The target is a cytochrome c domain-containing protein from Cytophagales.

Target sequence: MFIFLGAVCYNCSSPHKKLFQQLASQKDKSKYPNEDSELALLMREMDRDMKAIKKAIVNQQKIPKVLKKFKAIHAATPTETDMKTPQFTTLAELLLTNTKKLYKTSQPQRAYNRMVRNCLACHQSYCPGPVVRIKKLMMSESSQ

Starting binder sequence: QNEKLLALFKKQKAAFPKSAQAAYDAALALLSALSRNQSKAAELSKLFKELMELLYDLIENEESGDPKNAEENKKIKAKIKKVEKKIEKVIKQ

Predicted complex (target, then binder):
């Protein structure tokens, strides 16, 4: 085992660490004076990503690849330390399952709407403030 | 906590088509069982994800209104019942 530490740690330095450092540096302290957790910063970035995905689907453009970034939900430090329950992990994995399907499906609107429903399920459980904003992300079924 | 999670899921249930609400009740029971059966959490989490994907299939088919989905919906409902039986088995262990 002693040989593994040098090689594995070097290449397994997470892109999530760099992501969280970048998100923290983008924060406008004058507008957000309270310290935000890594999870809170990630959620704002994911909201921007969901809007970009919706726009790409509507305009029949290439959908931005967000799976690697969204996997960071498992690594992000939450505002409350007791939020990382088996239920939280299960809901996060459900989101990632539908994110993977987004890039392989012939019906990206369906996969996108499942991702939105997954966001709602988690936010209704842990942080209900954004629920109204998240509901607005849903794509209309009648707008084919 | 888990009770808070279950209460919020009950509020979300009202937004689903009525045909899916019974299966959503099974998903709520599973989340409650997860909190009481932490030694079995990995198995129950896998079954929860399978159940939610079947629920999403059923909801989407109902929302599309395509009558061709009727046979698929019968198959989905049969799969939901199989998952419910697996959940009962895991909880009884």
């Amino acid at each position: 085992m002693f040989i593994f530490l040098g090689a594995v740690c070097y290449n397994c330095s997470s892109p999530h660490k760099k992501l969280f450092q970048q998100l923290a540096s983008q924060k406008d302290k004058s507008k957000y004076p309270n310290e935000d957790s890594e999870l809170a910063l990630l959620m704002r970035e994911m909201d921007r990503d969901m809007k970009a995905i919706k726009k790409a689907i509507v305009n029949q453009q290439k959908i931005p690849k967000v799976l690697k970034k969204f996997k960071a939900i498992h690594a992000a430090t939450p505002t409350e330390t007791d939020m990382k329950t088996p239920q939280f992990t299960t809901l996060a994995e459900l989101l990632l399952t539908n994110t993977k399907k987004l890039y392989k499906t012939s019906q990206p609107q369906r996969a996108y709407n499942r991702m939105v429903r997954n966001c709602l399920a988690c936010h209704q459980s842990y942080c209900p403030g954004p629920v109204v904003r998240i509901k607005k992300l849903m794509m209309s079924e009648s707008s084919q | 906590q888990n009770e808070k999670l279950l209460a919020l899921f009950k509020k979300q249930k009202a937004a689903f088509p009525k045909s899916a609400q019974a299966a959503y009740d099974a998903a709520l029971a599973l989340l409650s069982a997860l909190s009481r059966n932490q030694s079995k959490a990995a198995e129950l989490s896998k079954l929860f994800k399978e159940l939610m994907e079947l629920l999403y299939d059923l909801i989407e088919n109902e929302e599309s209104g395509d009558p061709k989905n009727a046979e698929e919906n019968k198959k989905i409902k049969a799969k939901i019942k199989k998952v419910e039986k697996k959940i009962e088995k895991v909880i009884k262990q």

All structures and changes in binding described here are computed predictions, and none has been checked by measurement.

Candidate 1 takes the starting binder as its template and substitutes K to T at position 49 and Y to Q at position 56. K49 rests against target E93, while Y56 lies against target R114 and R117 and hydrogen-bonds to N118. With these substitutions, the complex is predicted to be less stable. No reliable binding geometry emerges. Losing the ring beside the arginines may be responsible, but the two changes cannot be separated here.

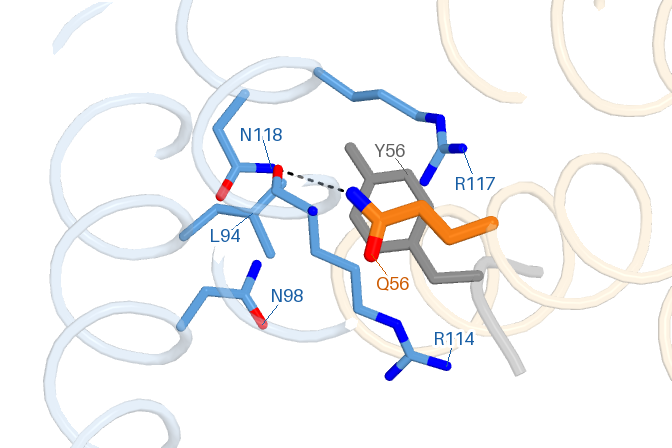
Y to Q at position 56, with the old side chain gray, the new one orange, and target residues including R114, R117 and N118 blue. The close-ups each come from a single predicted structure, whose polar contacts are dashed; only those that persist from model to model count as bonds in the text.

Candidate 2 substitutes L to F at position 34 and F to H at position 48. L34 touches target P86, and F48 covers target T90 and L91. The variant is predicted to bind less strongly than the template. Its placement is uncertain, but a polar histidine may be a poor partner for that largely nonpolar patch.

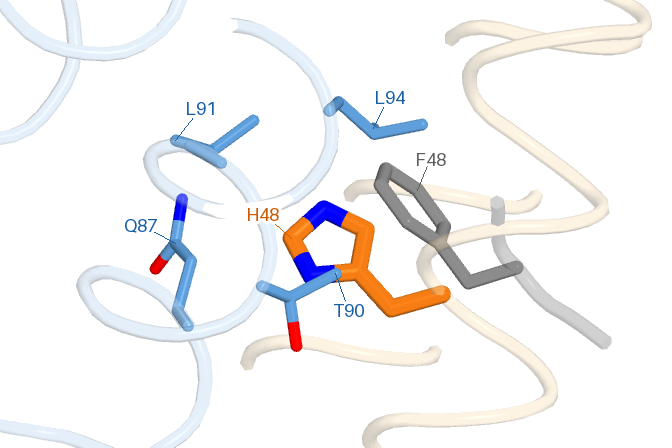
F to H at position 48, with target Q87, T90, L91 and L94.

Candidate 3 substitutes F to G at position 9, M to W at position 52 and D to W at position 57. F9 touches target A121, M52 touches target L94, and D57 forms a salt bridge with target R114. Predicted affinity sinks below the template's. No dependable arrangement is found. Glycine could loosen the first helix, and two tryptophans could crowd the interface.

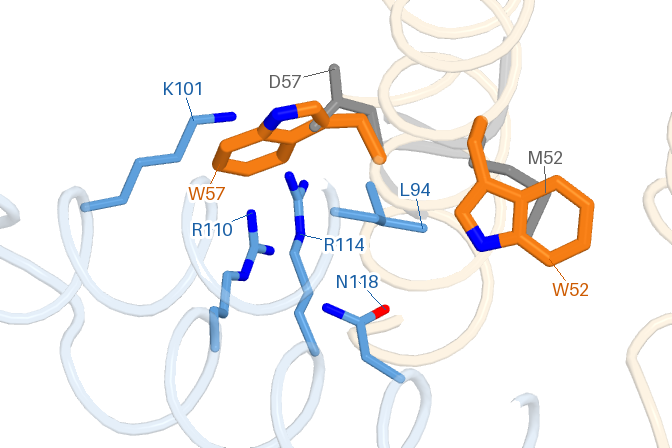
M to W at position 52 and D to W at position 57, overlaid on the template's pose near target L94 and R114.

Candidate 4 substitutes L to F at position 34, beside target P86, and Y to F at position 56, where the tyrosine meets target R114, R117 and N118. With both installed, the binder is expected to be roughly equivalent, and the template stays. F34 touches target Q87, while F56 sits against target L94, R114, R117 and N118 without the hydrogen bond. This suggests that the ring matters more than its hydroxyl, although the substitutions might offset each other.

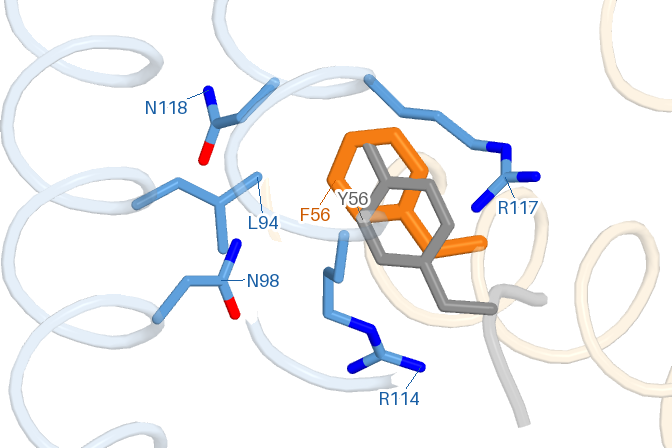
Y to F at position 56, with target L94, N98, R114, R117 and N118.

Candidate 5 substitutes K to E at position 11 and E to Y at position 63. K11 has no lasting target contact; E63 pairs with target R117 but lies near the like charge of target E141. Relative to the template, the modelled interaction is stronger, and this candidate becomes the template. E11 forms a salt bridge with target K135, and Y63 leans on target E141. The new charge pair, relief of repulsion, or both may explain the gain.

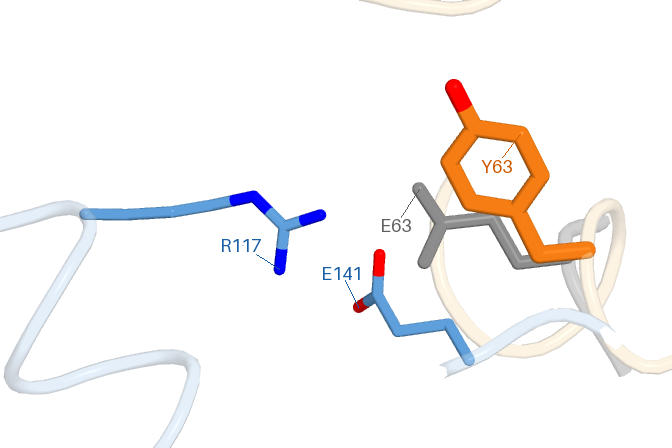
E to Y at position 63, with target R117 and E141.

Candidate 6 substitutes L to Y at position 8 and Y to Q at position 56. L8 meets target Q124 through packing and a backbone hydrogen bond, and Y56 still engages target R114, R117 and N118. Carrying both, the binder is predicted to bind worse than the template. It docks differently: Y8 finds no steady partner, while Q56 touches target L94 and R114 and hydrogen-bonds to N98 and N118. Those polar contacts apparently do not make up for the ring.

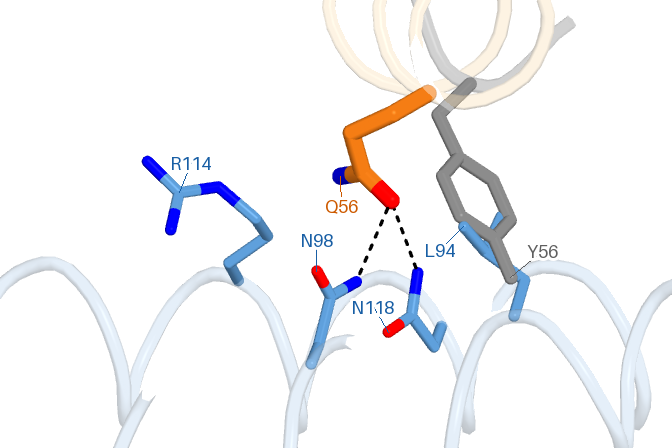
Y to Q at position 56, with the old binder overlaid on the new pose near target L94, N98, R114 and N118.

Candidate 7 substitutes L to D at position 5, D to Q at position 57 and E to W at position 60. L5 touches target Q124, D57 pairs with target R114, and E60 pairs with target R110 and R114. If the binder acquires all three, the complex is expected to be far less stable. It cannot be modelled reliably, but removing two acids that face arginines is a plausible cause.

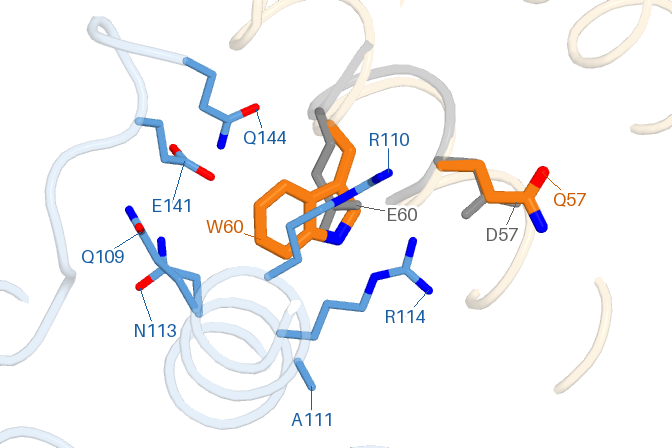
E to W at position 60 and D to Q at position 57, overlaid on the template's pose near target R110 and R114.

Candidate 8 substitutes only Y to Q at position 56, replacing the ring that contacts target R114, R117 and N118. The variant is computed to bind far less strongly than the template. It has no well-defined position on the target. This isolates the cost of glutamine, which probably lacks the broad, flat surface that the arginine side chains lie against.

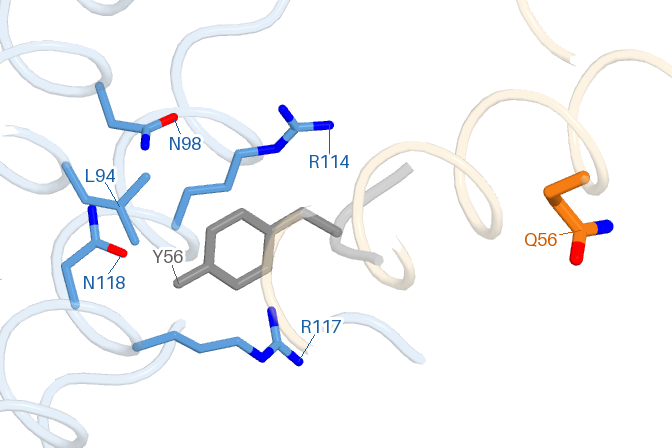
Y to Q at position 56, overlaid on the template's pose near target R114, R117 and N118.

Candidate 9 substitutes Y to G at position 56 and N to E at position 61. Y56 has the same three partners, whereas N61 only grazes target R110. Predicted affinity falls far below the template's. No trustworthy geometry results. Any attraction between the new acid and target R110 seems too little to offset losing the ring and placing glycine within a helix.

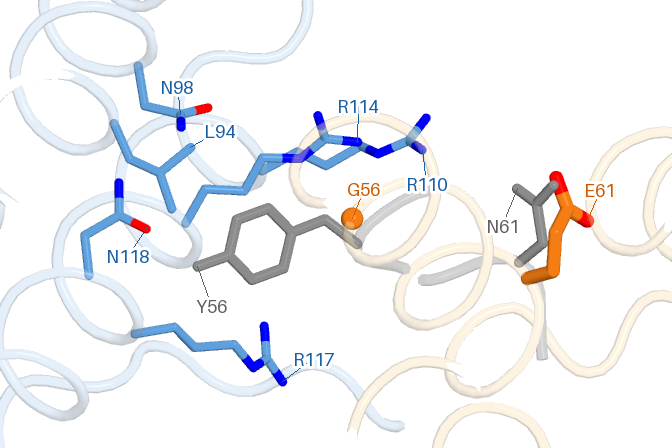
Y to G at position 56 and N to E at position 61, overlaid on the template's pose near target R110, R114 and R117.

Candidate 10 substitutes L to Y at position 8, I to A at position 59 and E to D at position 60. L8 contacts target Q124, I59 brushes target R117, and E60 pairs with target R110 and R114. With these installed, the binder is predicted to be far superior, and it becomes the template.

The binder shifts, and Y8 spreads across target L120, A121 and Q124. A59 has no steady contact, D60 keeps the salt bridge to target R114, and E11 loses its bridge to target K135. Broader packing by the tyrosine may help, as may the room left by two smaller side chains, but no substitution can be credited alone. Y8 made no lasting contact in candidate 6, so its value probably depends on how the binder sits.

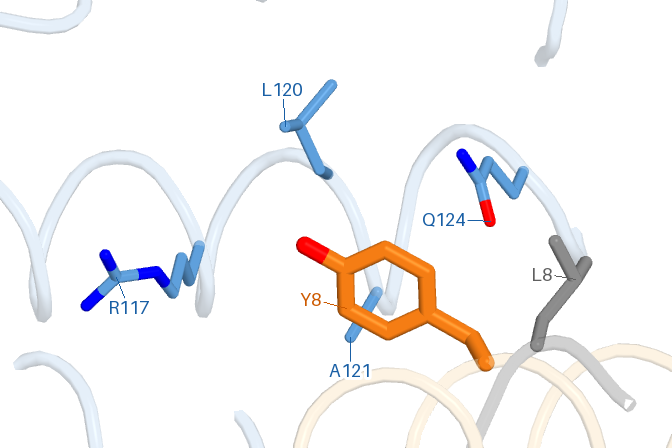
L to Y at position 8, with the old binder overlaid on the new pose near target R117, L120, A121 and Q124.

Candidate 11 substitutes Q to K at position 12 and M to I at position 52. Q12 hydrogen-bonds to target R117, and M52 touches target L94. Relative to the template, the computed interaction is far weaker. K12 loses steady contact, while I52 still reaches target L94. A positive charge beside the arginine is a likely penalty, though branched isoleucine may also fit less well than flexible methionine.

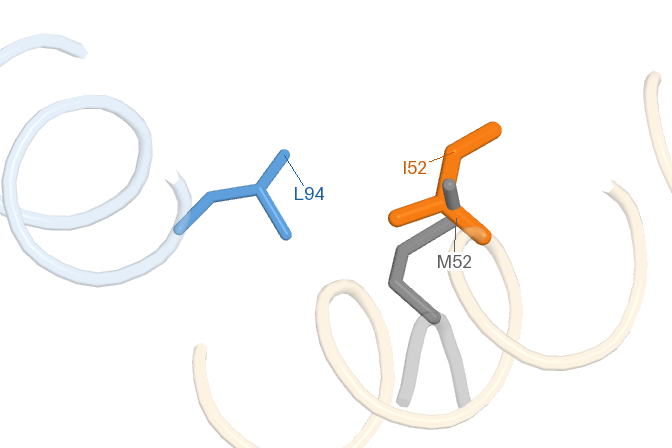
M to I at position 52, with target L94.

Candidate 12 substitutes Y to D at position 63, where the ring now rests on target R110. Carrying aspartate, the binder is expected to bind far worse than the template. Its contacts cannot be assigned with confidence. Although an acid could attract the arginine, it gives up aromatic packing and may revive the repulsion from target E141.

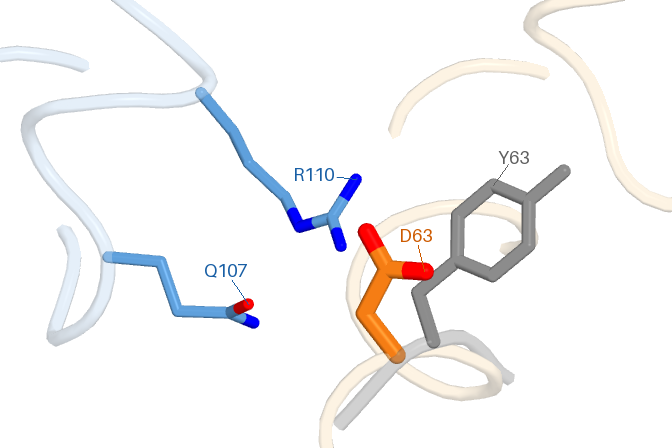
Y to D at position 63, overlaid on the template's pose near target Q107 and R110.

Candidate 13 substitutes L to Y at position 5, L to S at position 34 and D to E at position 60. L5 touches target Q87, L91 and A121 and makes a backbone hydrogen bond to S125. L34 covers target P86 and Q87, and D60 pairs with target R114. With all three changes, the complex is predicted to be far less stable. No convincing placement appears. Crowding at position 5, lost packing at 34 and the longer acid at 60 are all possible causes.

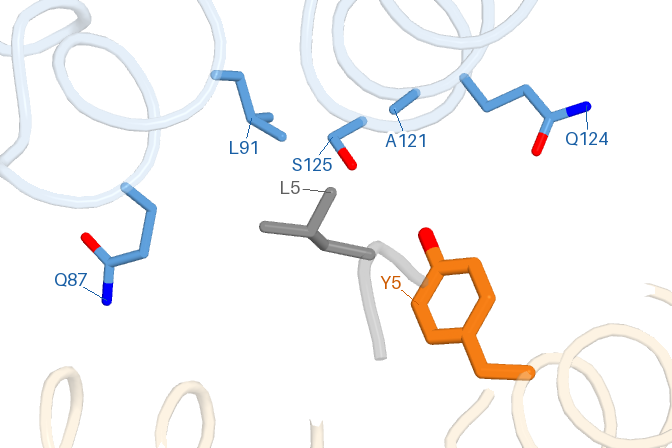
L to Y at position 5, overlaid on the template's pose near target Q87, L91, A121 and S125.

Candidate 14 substitutes Q to M at position 1, L to F at position 34 and F to W at position 48. Q1 makes a backbone hydrogen bond to target S125, L34 touches target P86 and Q87, and F48 touches target T90 and L94. The variant is modelled as binding less strongly than the template. M1 meets target S125 and Y126, F34 meets target Q87, and W48 adds target L91. However, binder N2, S45 and K49 lose their polar links to target Q87, T90 and E93, respectively, suggesting that extra bulk disturbs neighbouring contacts.

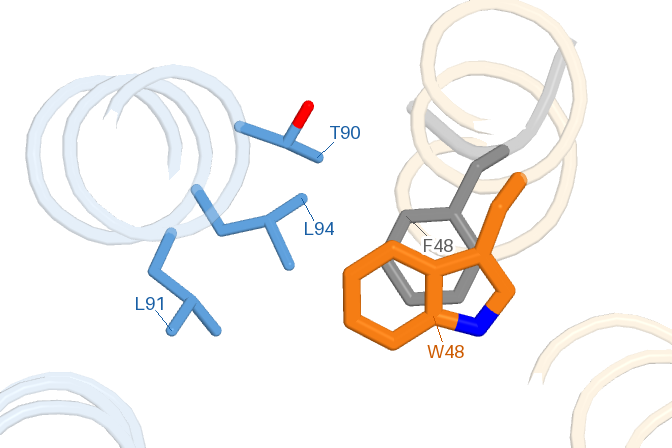
F to W at position 48, with target T90, L91 and L94.

Candidate 15 substitutes Q to E at position 1, the residue with a backbone hydrogen bond to target S125. Predicted affinity stays about level, and the template is kept. E1 only skims target S125, so this terminal contact probably contributes little.

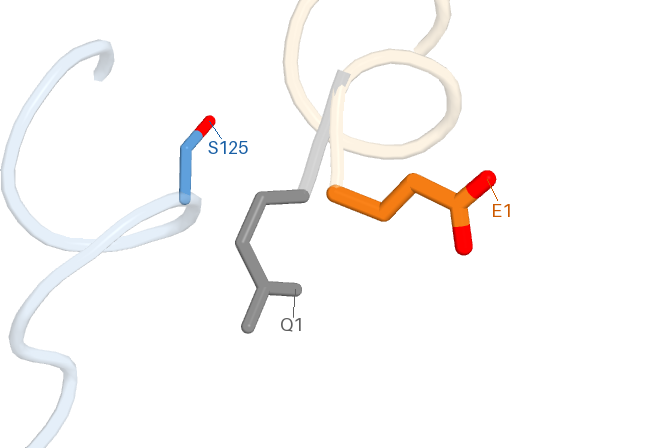
Q to E at position 1, with target S125.

Candidate 16 substitutes Y to K at position 56, which now lies against target N98, K101 and R114. With lysine installed, the binder is expected to be far inferior to the template. No reliable complex emerges. The substitution removes the ring and probably adds repulsion from the two basic target residues.

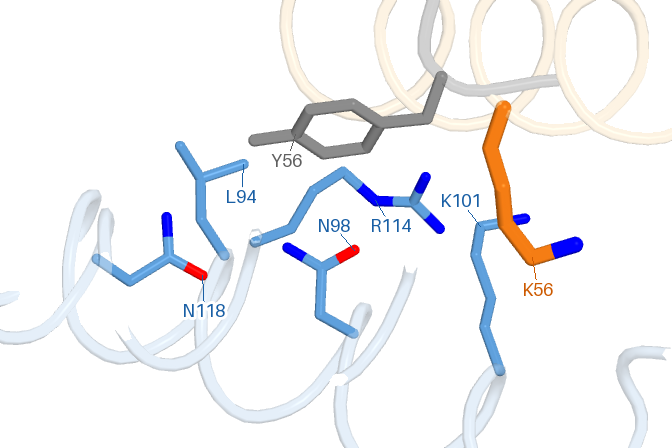
Y to K at position 56, overlaid on the template's pose near target N98, K101 and R114.

Candidate 17 substitutes L to T at position 5, where leucine touches target Q87, L91 and A121 and has a backbone hydrogen bond to S125. Relative to the template, the predicted interaction is stronger, and the substitution is kept. T5 retains that backbone bond and the packing on target A121, and adds hydrogen bonds to target S125 and the backbone of A121. Nearby, binder N2 gains a hydrogen bond to target Y126. Threonine probably suits this site by offering a hydroxyl and a small nonpolar surface together.

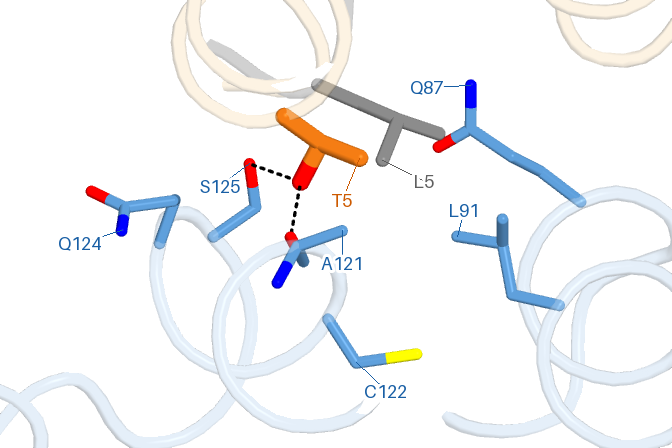
L to T at position 5, with target Q87, L91, A121 and S125.

Candidate 17 is the best design overall and is predicted to bind far better than the starting binder. It carries E11 and Y63 from candidate 5, Y8, A59 and D60 from candidate 10, and its own T5.

Final binder sequence: QNEKTLAYFKEQKAAFPKSAQAAYDAALALLSALSRNQSKAAELSKLFKELMELLYDLADNEYSGDPKNAEENKKIKAKIKKVEKKIEKVIKQ

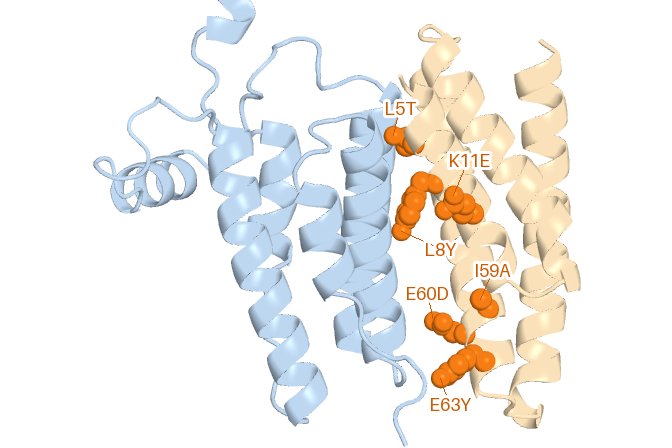
The final complex, with the target pale blue, the binder pale orange, and side chains that differ from the start as orange spheres.

Against this target, the predictions most clearly favor an aromatic ring at binder position 56, against target L94, N98 and R114. Phenylalanine appears tolerable in place of tyrosine, whereas every candidate with glutamine, glycine or lysine there fares worse. Along the same helix, they favor tyrosine over an acid at position 63, and appear to favor acids at 57 and 60 facing target K101, R110 and R114.

On the binder's first helix, the predictions favor a small hydrogen-bonding threonine at position 5, beside target A121 and S125. Combined substitutions give more tentative support to tyrosine at 8, across target L120, A121 and Q124, and to glutamine at 12, beside target R117. The same caution applies to keeping binder L34, F48 and M52 over the target surface running from Q87 to L94. The changes to avoid appear to be tryptophans in that central patch, positive charges facing the target's basic residues, and loss of the rings at positions 56 and 63.